Side-chain changes in a minibinder modelled against ChsH2

The starting design is a 65-residue minibinder that lays a strand and the long loop after it across the ChsH2 C-terminal OB-fold domain-containing protein of Mycobacterium. All structures and binding effects described here are computed predictions, not laboratory measurements.

Target sequence: MPSEFETELVAEGLFTWPSDEPQLIGSERDGVVSFPARPGDPTVLLHRRGKLWGFTTQEFRPPSPPYDGNDTADTFQPFAIGYVELDGQLFVQSRFTVSDPSQLRIGQEMELRIVPYTTRSDGTEVLTFAFAPVEGNSND

Starting design: GYYDIYVIKNDDEKYVSSPYAYFNLPALSLNKEVVDVYEKEIDGKDYIFYELADGYTLKLQYRER

Computed backbone of the complex, before any changes:
Amino acid sequence: MPSEFETELVAEGLFTWPSDEPQLIGSERDGVVSFPARPGDPTVLLHRRGKLWGFTTQEFRPPSPPYDGNDTADTFQPFAIGYVELDGQLFVQSRFTVSDPSQLRIGQEMELRIVPYTTRSDGTEVLTFAFAPVEGNSND
Amino acid sequence: GYYDIYVIKNDDEKYVSSPYAYFNLPALSLNKEVVDVYEKEIDGKDYIFYELADGYTLKLQYRER
């Protein structure tokens, strides 16, 4: 990225970044895993892969705030959201990188991605997390 | 207030994260058919349970915070 553009995270402490293999950062206390990480609790890195447990489509631009995408009601592109089960840890509520529900199957393997969320008026790119299907393609 | 959500199957109970979320979605919107709904008070706390057709249960706990 050119040095005159800044990159921010949607929130501090959600995932390891920069990293070649980012991981969400949660907490584990008394065998219970939670996310986001809780101040004062021991942290744990969450699995990068999990199983799609359930999903739906966000058909209309969500209420803003807290939604902060660079679109209007007329330019909004529907996206998929749902729960990904991280084996032995928890369910992560997430946006998915595919928007077409016919490309999603309950039980399919999903992998964490760090993706653009929005761009501020000063050009700063804001990054968030999402999950993507793993369909036997290892080149992600 | 908001709800903490847990997914339960058999003896296994796991938390559902509420990430830096631009929305709280109950699992009812997640292609899951609900076959029963009931409320229980356990140790002075109120919970709502959704029994799902695929054998999972959602437990919702109201939080003042």

Binder Tyr15 and Ser17 form backbone hydrogen bonds with target Phe91. The loop continues past target Phe35, Gln93 and Tyr83, while binder Val7, Lys32, Leu52 and Tyr56 gather around target Trp53. Each variant alters the binder and is compared with the parent, the best design up to that point.

The first variant has leucine in place of Val7, which packs against target Trp53 and Phe91, and histidine in place of Leu25, which contacts target Ile81 and Tyr83. It comes out far behind in the prediction, with no reliable pose. Extra bulk or added polarity at these hydrophobic contacts could be responsible.

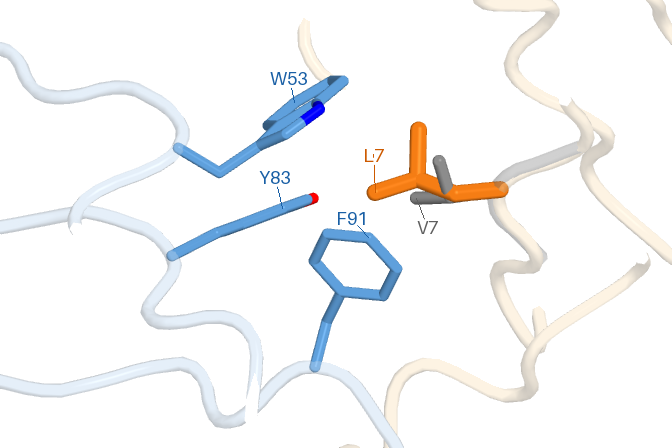
Leucine in place of Val7, overlaid on the parent's pose near target Trp53, Tyr83 and Phe91, with the old side chain gray, the new one orange and target residues blue. The close-ups each come from a single predicted structure, whose polar contacts are dashed; the text counts only contacts that most of the models share.

Isoleucine in place of Tyr56 changes a residue that rests on target Trp53. The modelled interaction gets much weaker, and the binder has no dependable placement. A branched aliphatic side chain probably substitutes poorly for a flat ring against tryptophan.

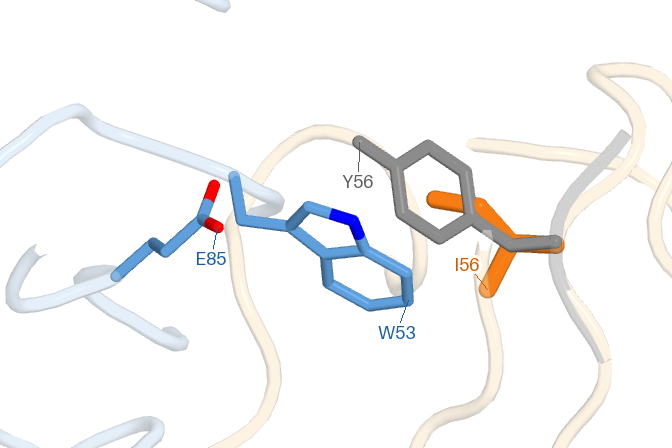
Isoleucine in place of Tyr56, overlaid on the parent's pose near target Trp53 and Glu85.

Next come glycine in place of Lys14, which lies along target Gly88 through Phe91, and leucine in place of Asn24, which grazes target Gln93. The pair is computed to be strongly unfavorable, leaving the pose uncertain. Glycine removes a packing side chain and may loosen the strand, though its effect is not isolated.

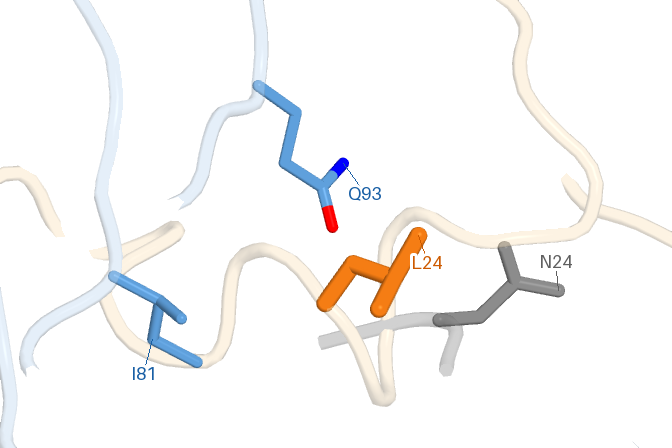
Leucine in place of Asn24, overlaid on the parent's pose near target Ile81 and Gln93.

One variant combines glutamate in place of Tyr15, whose side chain meets target Ser34, with phenylalanine in place of Tyr56, beside target Trp53. It falls far behind in the prediction. No trustworthy pose emerges to show which change matters.

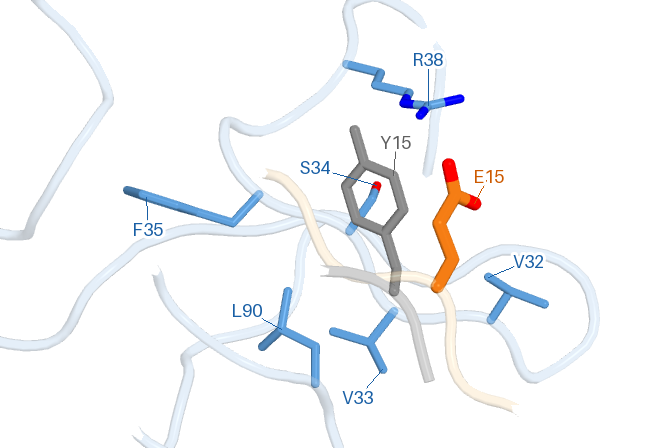
Glutamate in place of Tyr15, overlaid on the parent's pose near target Ser34, Arg38 and Leu90.

Phenylalanine in place of Tyr56 is then paired with lysine in place of Asn31, which only brushes target Phe55. The modelled interaction gets weaker. Phe56 still packs on target Trp53 and Lys31 reaches target Thr56, but binder Ser17 loses a hydrogen bond to target Gln93. The tyrosine hydroxyl may matter, although the contacts do not show how.

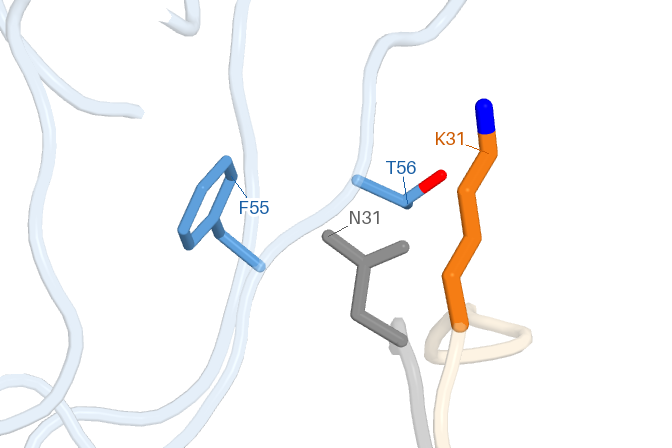
Lysine in place of Asn31, with target Phe55 and Thr56.

Another variant has tyrosine in place of Val16, which packs against target Tyr83 and Phe91, and histidine in place of Phe23, in faint contact with target Phe79 and Gln93. This is computed to be highly unfavorable, and no clear binding mode remains. Crowding at position 16 is one possible cause.

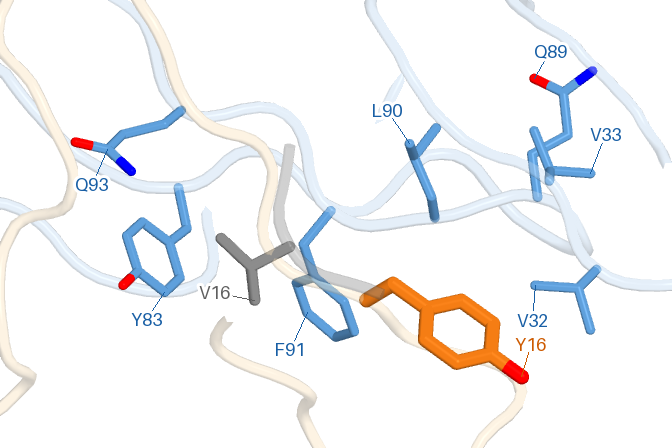
Tyrosine in place of Val16, overlaid on the parent's pose near target Tyr83, Phe91 and Gln93.

Leucine in place of Lys32 alters a residue that both lies against target Trp53 and hydrogen-bonds to its backbone. The variant comes out well behind in the prediction, without a reliable pose. Leucine is shorter and its side chain cannot donate a hydrogen bond, which may explain the loss.

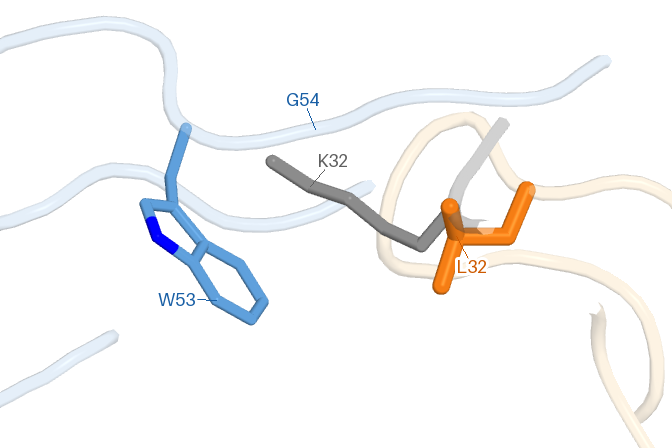
Leucine in place of Lys32, with target Trp53 and Gly54.

The next variant has lysine in place of Tyr15, phenylalanine in place of Tyr20 and arginine in place of Ser29; the old residues contact target Ser34, Val10 and Thr56, respectively. The combination is computed to be favorable and becomes the parent. Phe20 adds packing on target Leu14 and Phe129, while Lys15 and Arg29 keep their backbone hydrogen bonds. Nearby, binder Ser17 gains a bond to target Phe35, and binder Ser18 to target Gln93. Dropping the hydroxyl at position 20 plausibly suits this nonpolar patch, but no change can be credited alone.

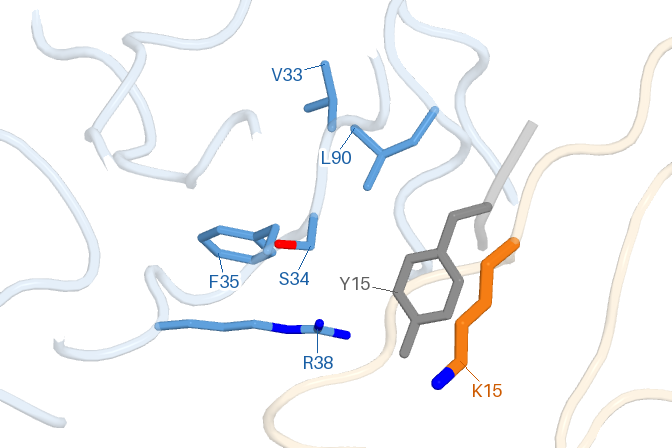
Lysine in place of Tyr15, with target Ser34, Phe35, Arg38 and Leu90.

Isoleucine then goes in place of both Ser18, hydrogen-bonded to target Gln93, and Phe20, packed against target Val10, Leu14 and Phe129. The modelled interaction gets stronger, and both changes are carried forward. Ile18 forms a backbone hydrogen bond with target Phe35, and both isoleucines pack on target Pro36, with Ile20 retaining the earlier hydrophobic contacts. Binder Ser17 gives up its bond to Phe35, while binder Lys14 gains a salt bridge to target Glu85, despite binder Asp12 also approaching that acid. The branched side chains seem to seat the loop better.

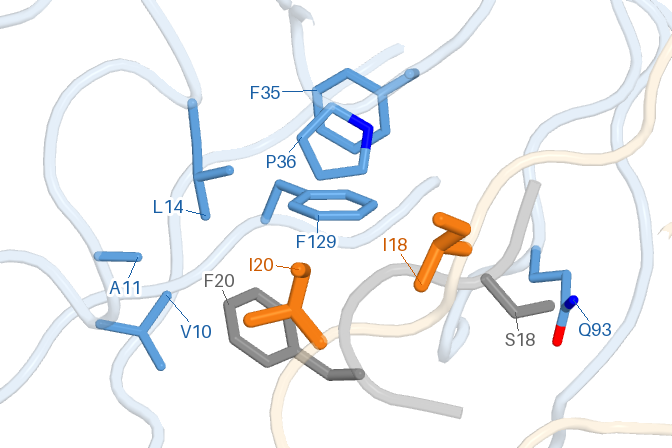
Isoleucine in place of Ser18 and Phe20, with target Val10, Leu14, Phe35, Pro36 and Phe129.

Methionine in place of Lys15 removes a positive charge near target Arg38, at a residue that packs on target Val32 and pairs with the Phe91 backbone. The change is computed to be strongly unfavorable, with no settled pose. The contacts do not explain this, since easing charge repulsion might be expected to help.

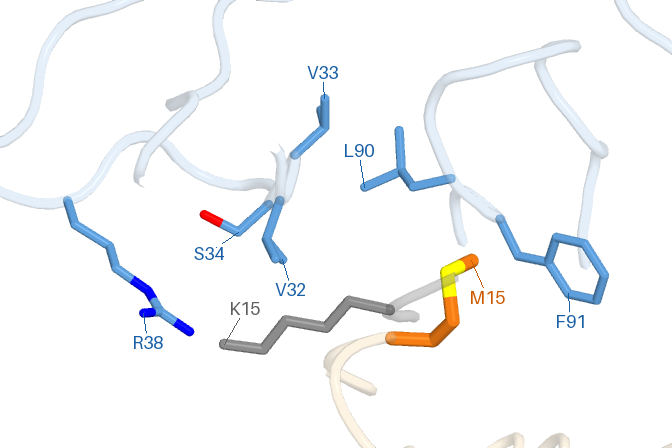
Methionine in place of Lys15, with target Val32, Arg38 and Phe91.

Tyrosine in place of Phe23 adds a hydroxyl to a ring that now lies against target Gln58 and Pro62. This variant comes out ahead in the prediction and is the new parent. Tyr23 hydrogen-bonds to target Gln58 and packs on Pro62 and Pro63, and binder Tyr22 gains contact with target Phe79. The hydroxyl likely supplies a polar partner while preserving ring packing against proline.

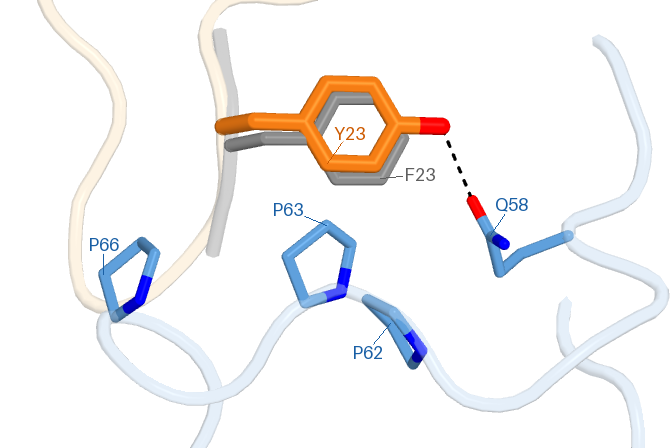
Tyrosine in place of Phe23, with target Gln58, Pro62, Pro63 and Pro66.

Asparagine in place of Ser17, which hydrogen-bonds to target Phe91 and Gln93, is combined with phenylalanine in place of Ile20, on the patch around target Leu14. The modelled interaction gets much weaker. Asn17 bonds to the backbones of target Phe35, Phe91 and Gln93, but Phe20 misses target Pro36 and the salt bridge from binder Lys14 disappears. The new hydrogen bonds apparently do not offset these losses.

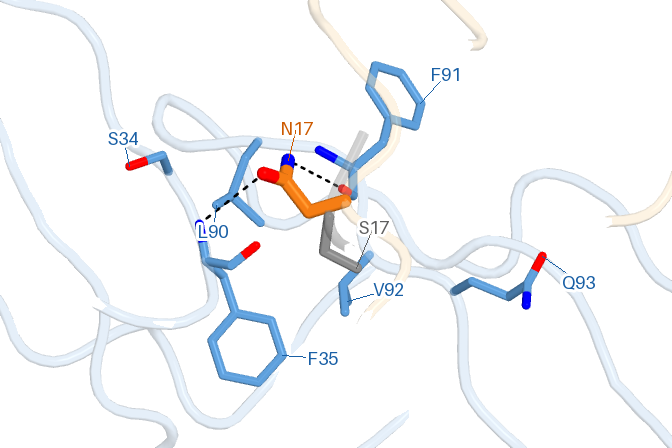
Asparagine in place of Ser17, with target Phe35, Phe91 and Gln93.

A further variant has phenylalanine in place of Ile18, which contacts target Phe35 and Pro36, and arginine in place of Lys32, at target Trp53. It lands far behind in the prediction. Arg32 keeps the Trp53 contacts and adds target Ile106, whereas Phe18 leaves Phe35 and Pro36 for target Gln93. Binder Lys14 loses its salt bridge. These shifts suggest position 18 as the cause, without isolating it.

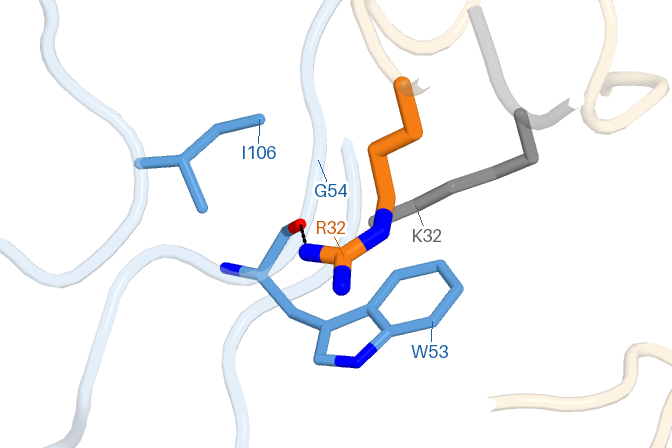
Arginine in place of Lys32, with target Trp53, Gly54 and Ile106.

Serine in place of Ile5, which skims target Tyr83, accompanies arginine in place of Lys15 and glutamine in place of Ser17, both backbone partners of target Phe91. The set is computed to be very unfavorable and yields no dependable pose. Larger side chains may disturb the strand pairing, or serine may weaken the binder's own fold.

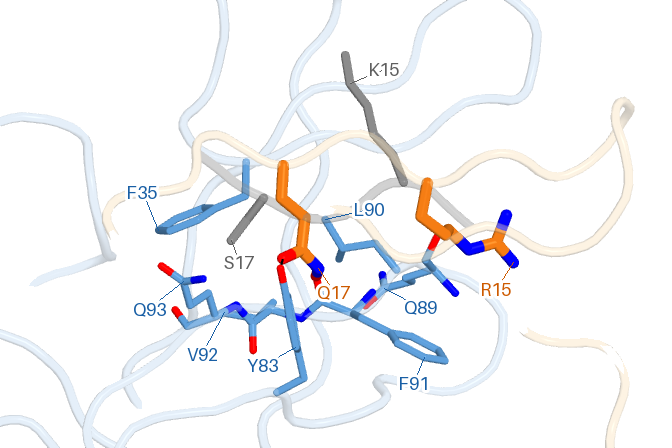
Arginine in place of Lys15 and glutamine in place of Ser17, with target Phe35, Phe91 and Gln93.

Another combination is glutamine in place of Ile20, valine in place of Pro26 and tyrosine in place of Arg29. Ile20 covers the patch around target Leu14, Pro26 grazes target Tyr83, and Arg29 lightly meets target Phe55 through Gln58. The modelled interaction weakens sharply, and the binder adopts a different pose. Val26 meets target Gln93 and Tyr29 meets target Gln58 and Pro62, but Gln20 has no stable contact. A polar amide probably suits the nonpolar patch poorly, though the other changes may contribute.

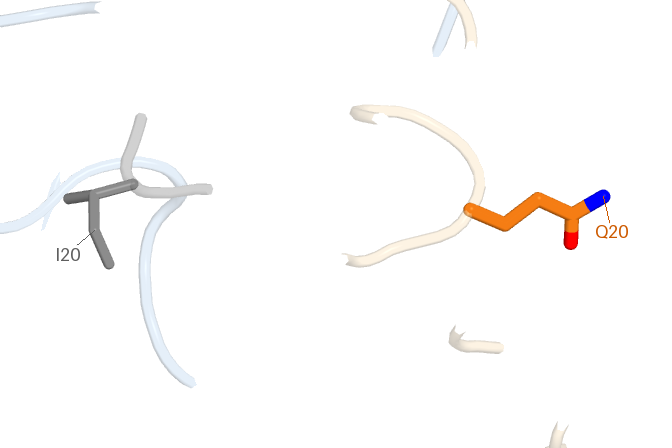
Glutamine in place of Ile20, with the parent overlaid on the new pose and no target residue near enough to draw.

Lysine in place of the lightly engaged Arg29 is tested with tyrosine in place of Leu30, which packs against target Trp53 through Thr56 and Tyr83. The variant comes out far behind in the prediction. The pose shifts: Lys29 remains peripheral, Tyr30 keeps only Trp53, and the salt bridge from binder Lys14 breaks. The ring may be too large for the space leucine fills.

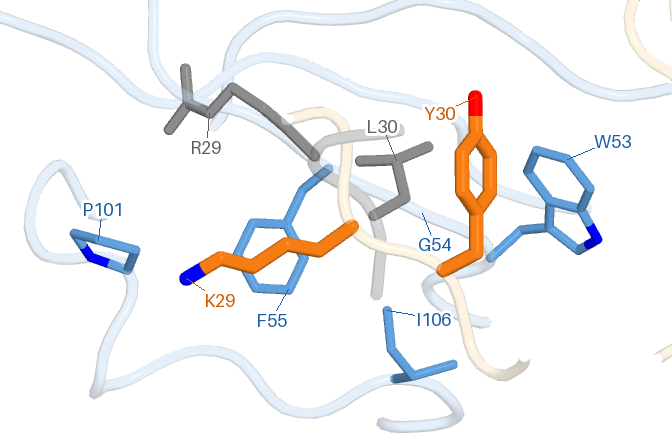
Lysine in place of Arg29 and tyrosine in place of Leu30, with the parent overlaid on the new pose near target Trp53, Gly54 and Phe55.

Arginine in place of Lys15, at target Val32 and Phe91, is paired with isoleucine in place of Tyr56, at target Trp53. This is computed to be strongly unfavorable, and the placement is unreliable. Ile56 alone had a similar effect earlier, so the result says little about arginine.

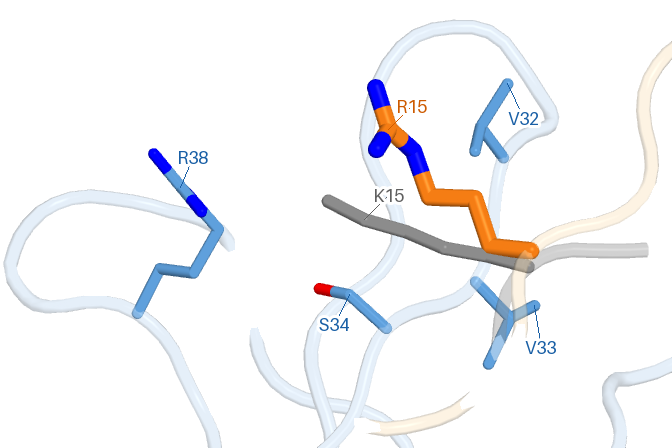
Arginine in place of Lys15, with target Val32, Ser34 and Arg38.

Serine in place of Ile18 restores the starting residue where the parent contacts target Phe35 and Pro36. The modelled interaction gets weaker, so isoleucine stays. Ser18 packs on target Gln93 instead, binder Ser17 regains its bond to Phe35, and binder Lys14 loses its salt bridge. Phe18 showed the same pattern, suggesting that isoleucine's branched shape, beyond hydrophobicity alone, positions the loop.

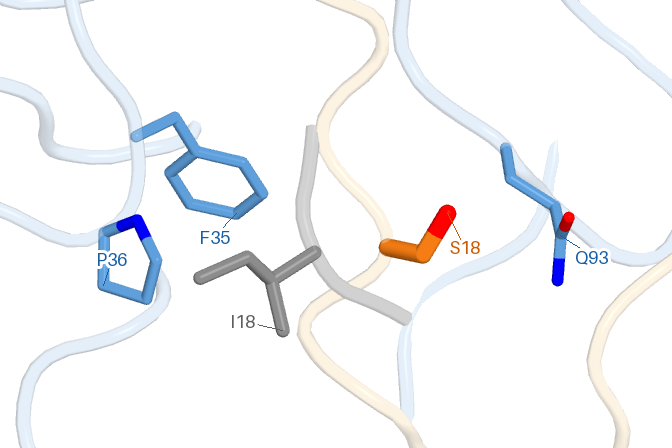
Serine in place of Ile18, with target Phe35, Pro36 and Gln93.

Methionine in place of Asn31, at the edge of target Phe55, is combined with tryptophan in place of Lys32, which packs on and hydrogen-bonds to target Trp53. The variant is far behind in the prediction and has no reliable pose. As with leucine at position 32, the loss of a long, flexible hydrogen-bond donor may be responsible.

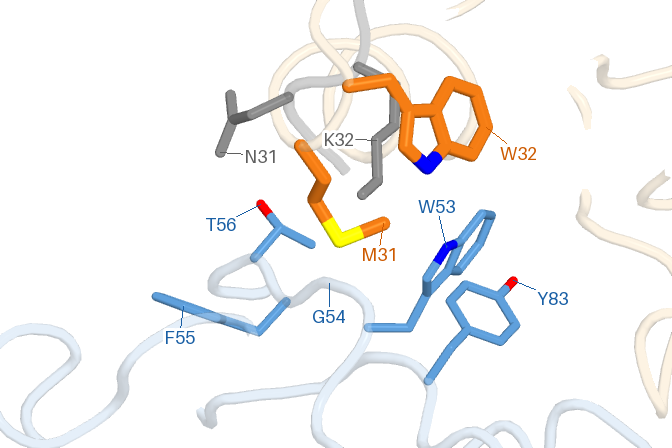
Methionine in place of Asn31 and tryptophan in place of Lys32, with target Trp53, Phe55 and Thr56.

The best design overall is the variant that introduced Tyr23, which also carries Lys15, Ile18, Ile20 and Arg29. It comes out far ahead of the starting design in the prediction, and its interface is modelled with confidence.

Final design: GYYDIYVIKNDDEKKVSIPIAYYNLPALRLNKEVVDVYEKEIDGKDYIFYELADGYTLKLQYRER

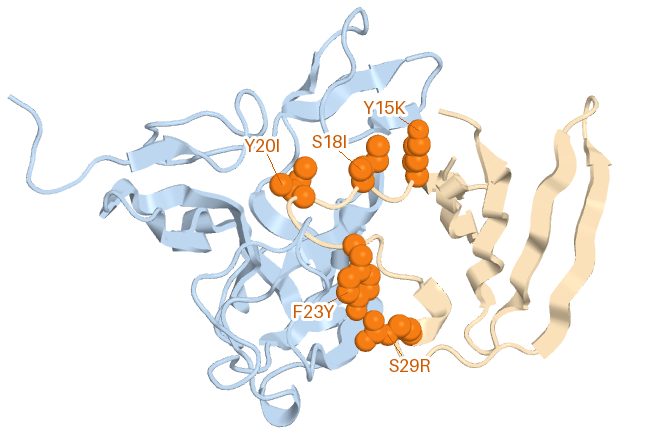
The final complex, with the target pale blue, the binder pale orange and the side chains that differ from the start as orange spheres.

For this target, the predictions favor a binder that pairs with the backbone of target Phe91 through Lys15 and Ser17, while binder Lys14 reaches target Glu85. They favor branched hydrophobic side chains at binder positions 18 and 20, against target Pro36 and the patch of Val10, Leu14 and Phe129. Position 23 does best with tyrosine, which packs on target prolines and hydrogen-bonds to Gln58. Around target Trp53, they favor keeping binder Tyr56 and Lys32.

Single changes argue against methionine at binder position 15, serine at 18, leucine at 32 and isoleucine at 56. With less certainty, because they appear only in combinations, the predictions also disfavor glycine at 14, polar side chains at 20 and 25, and added bulk at 7, 16, 17, 18 and 30.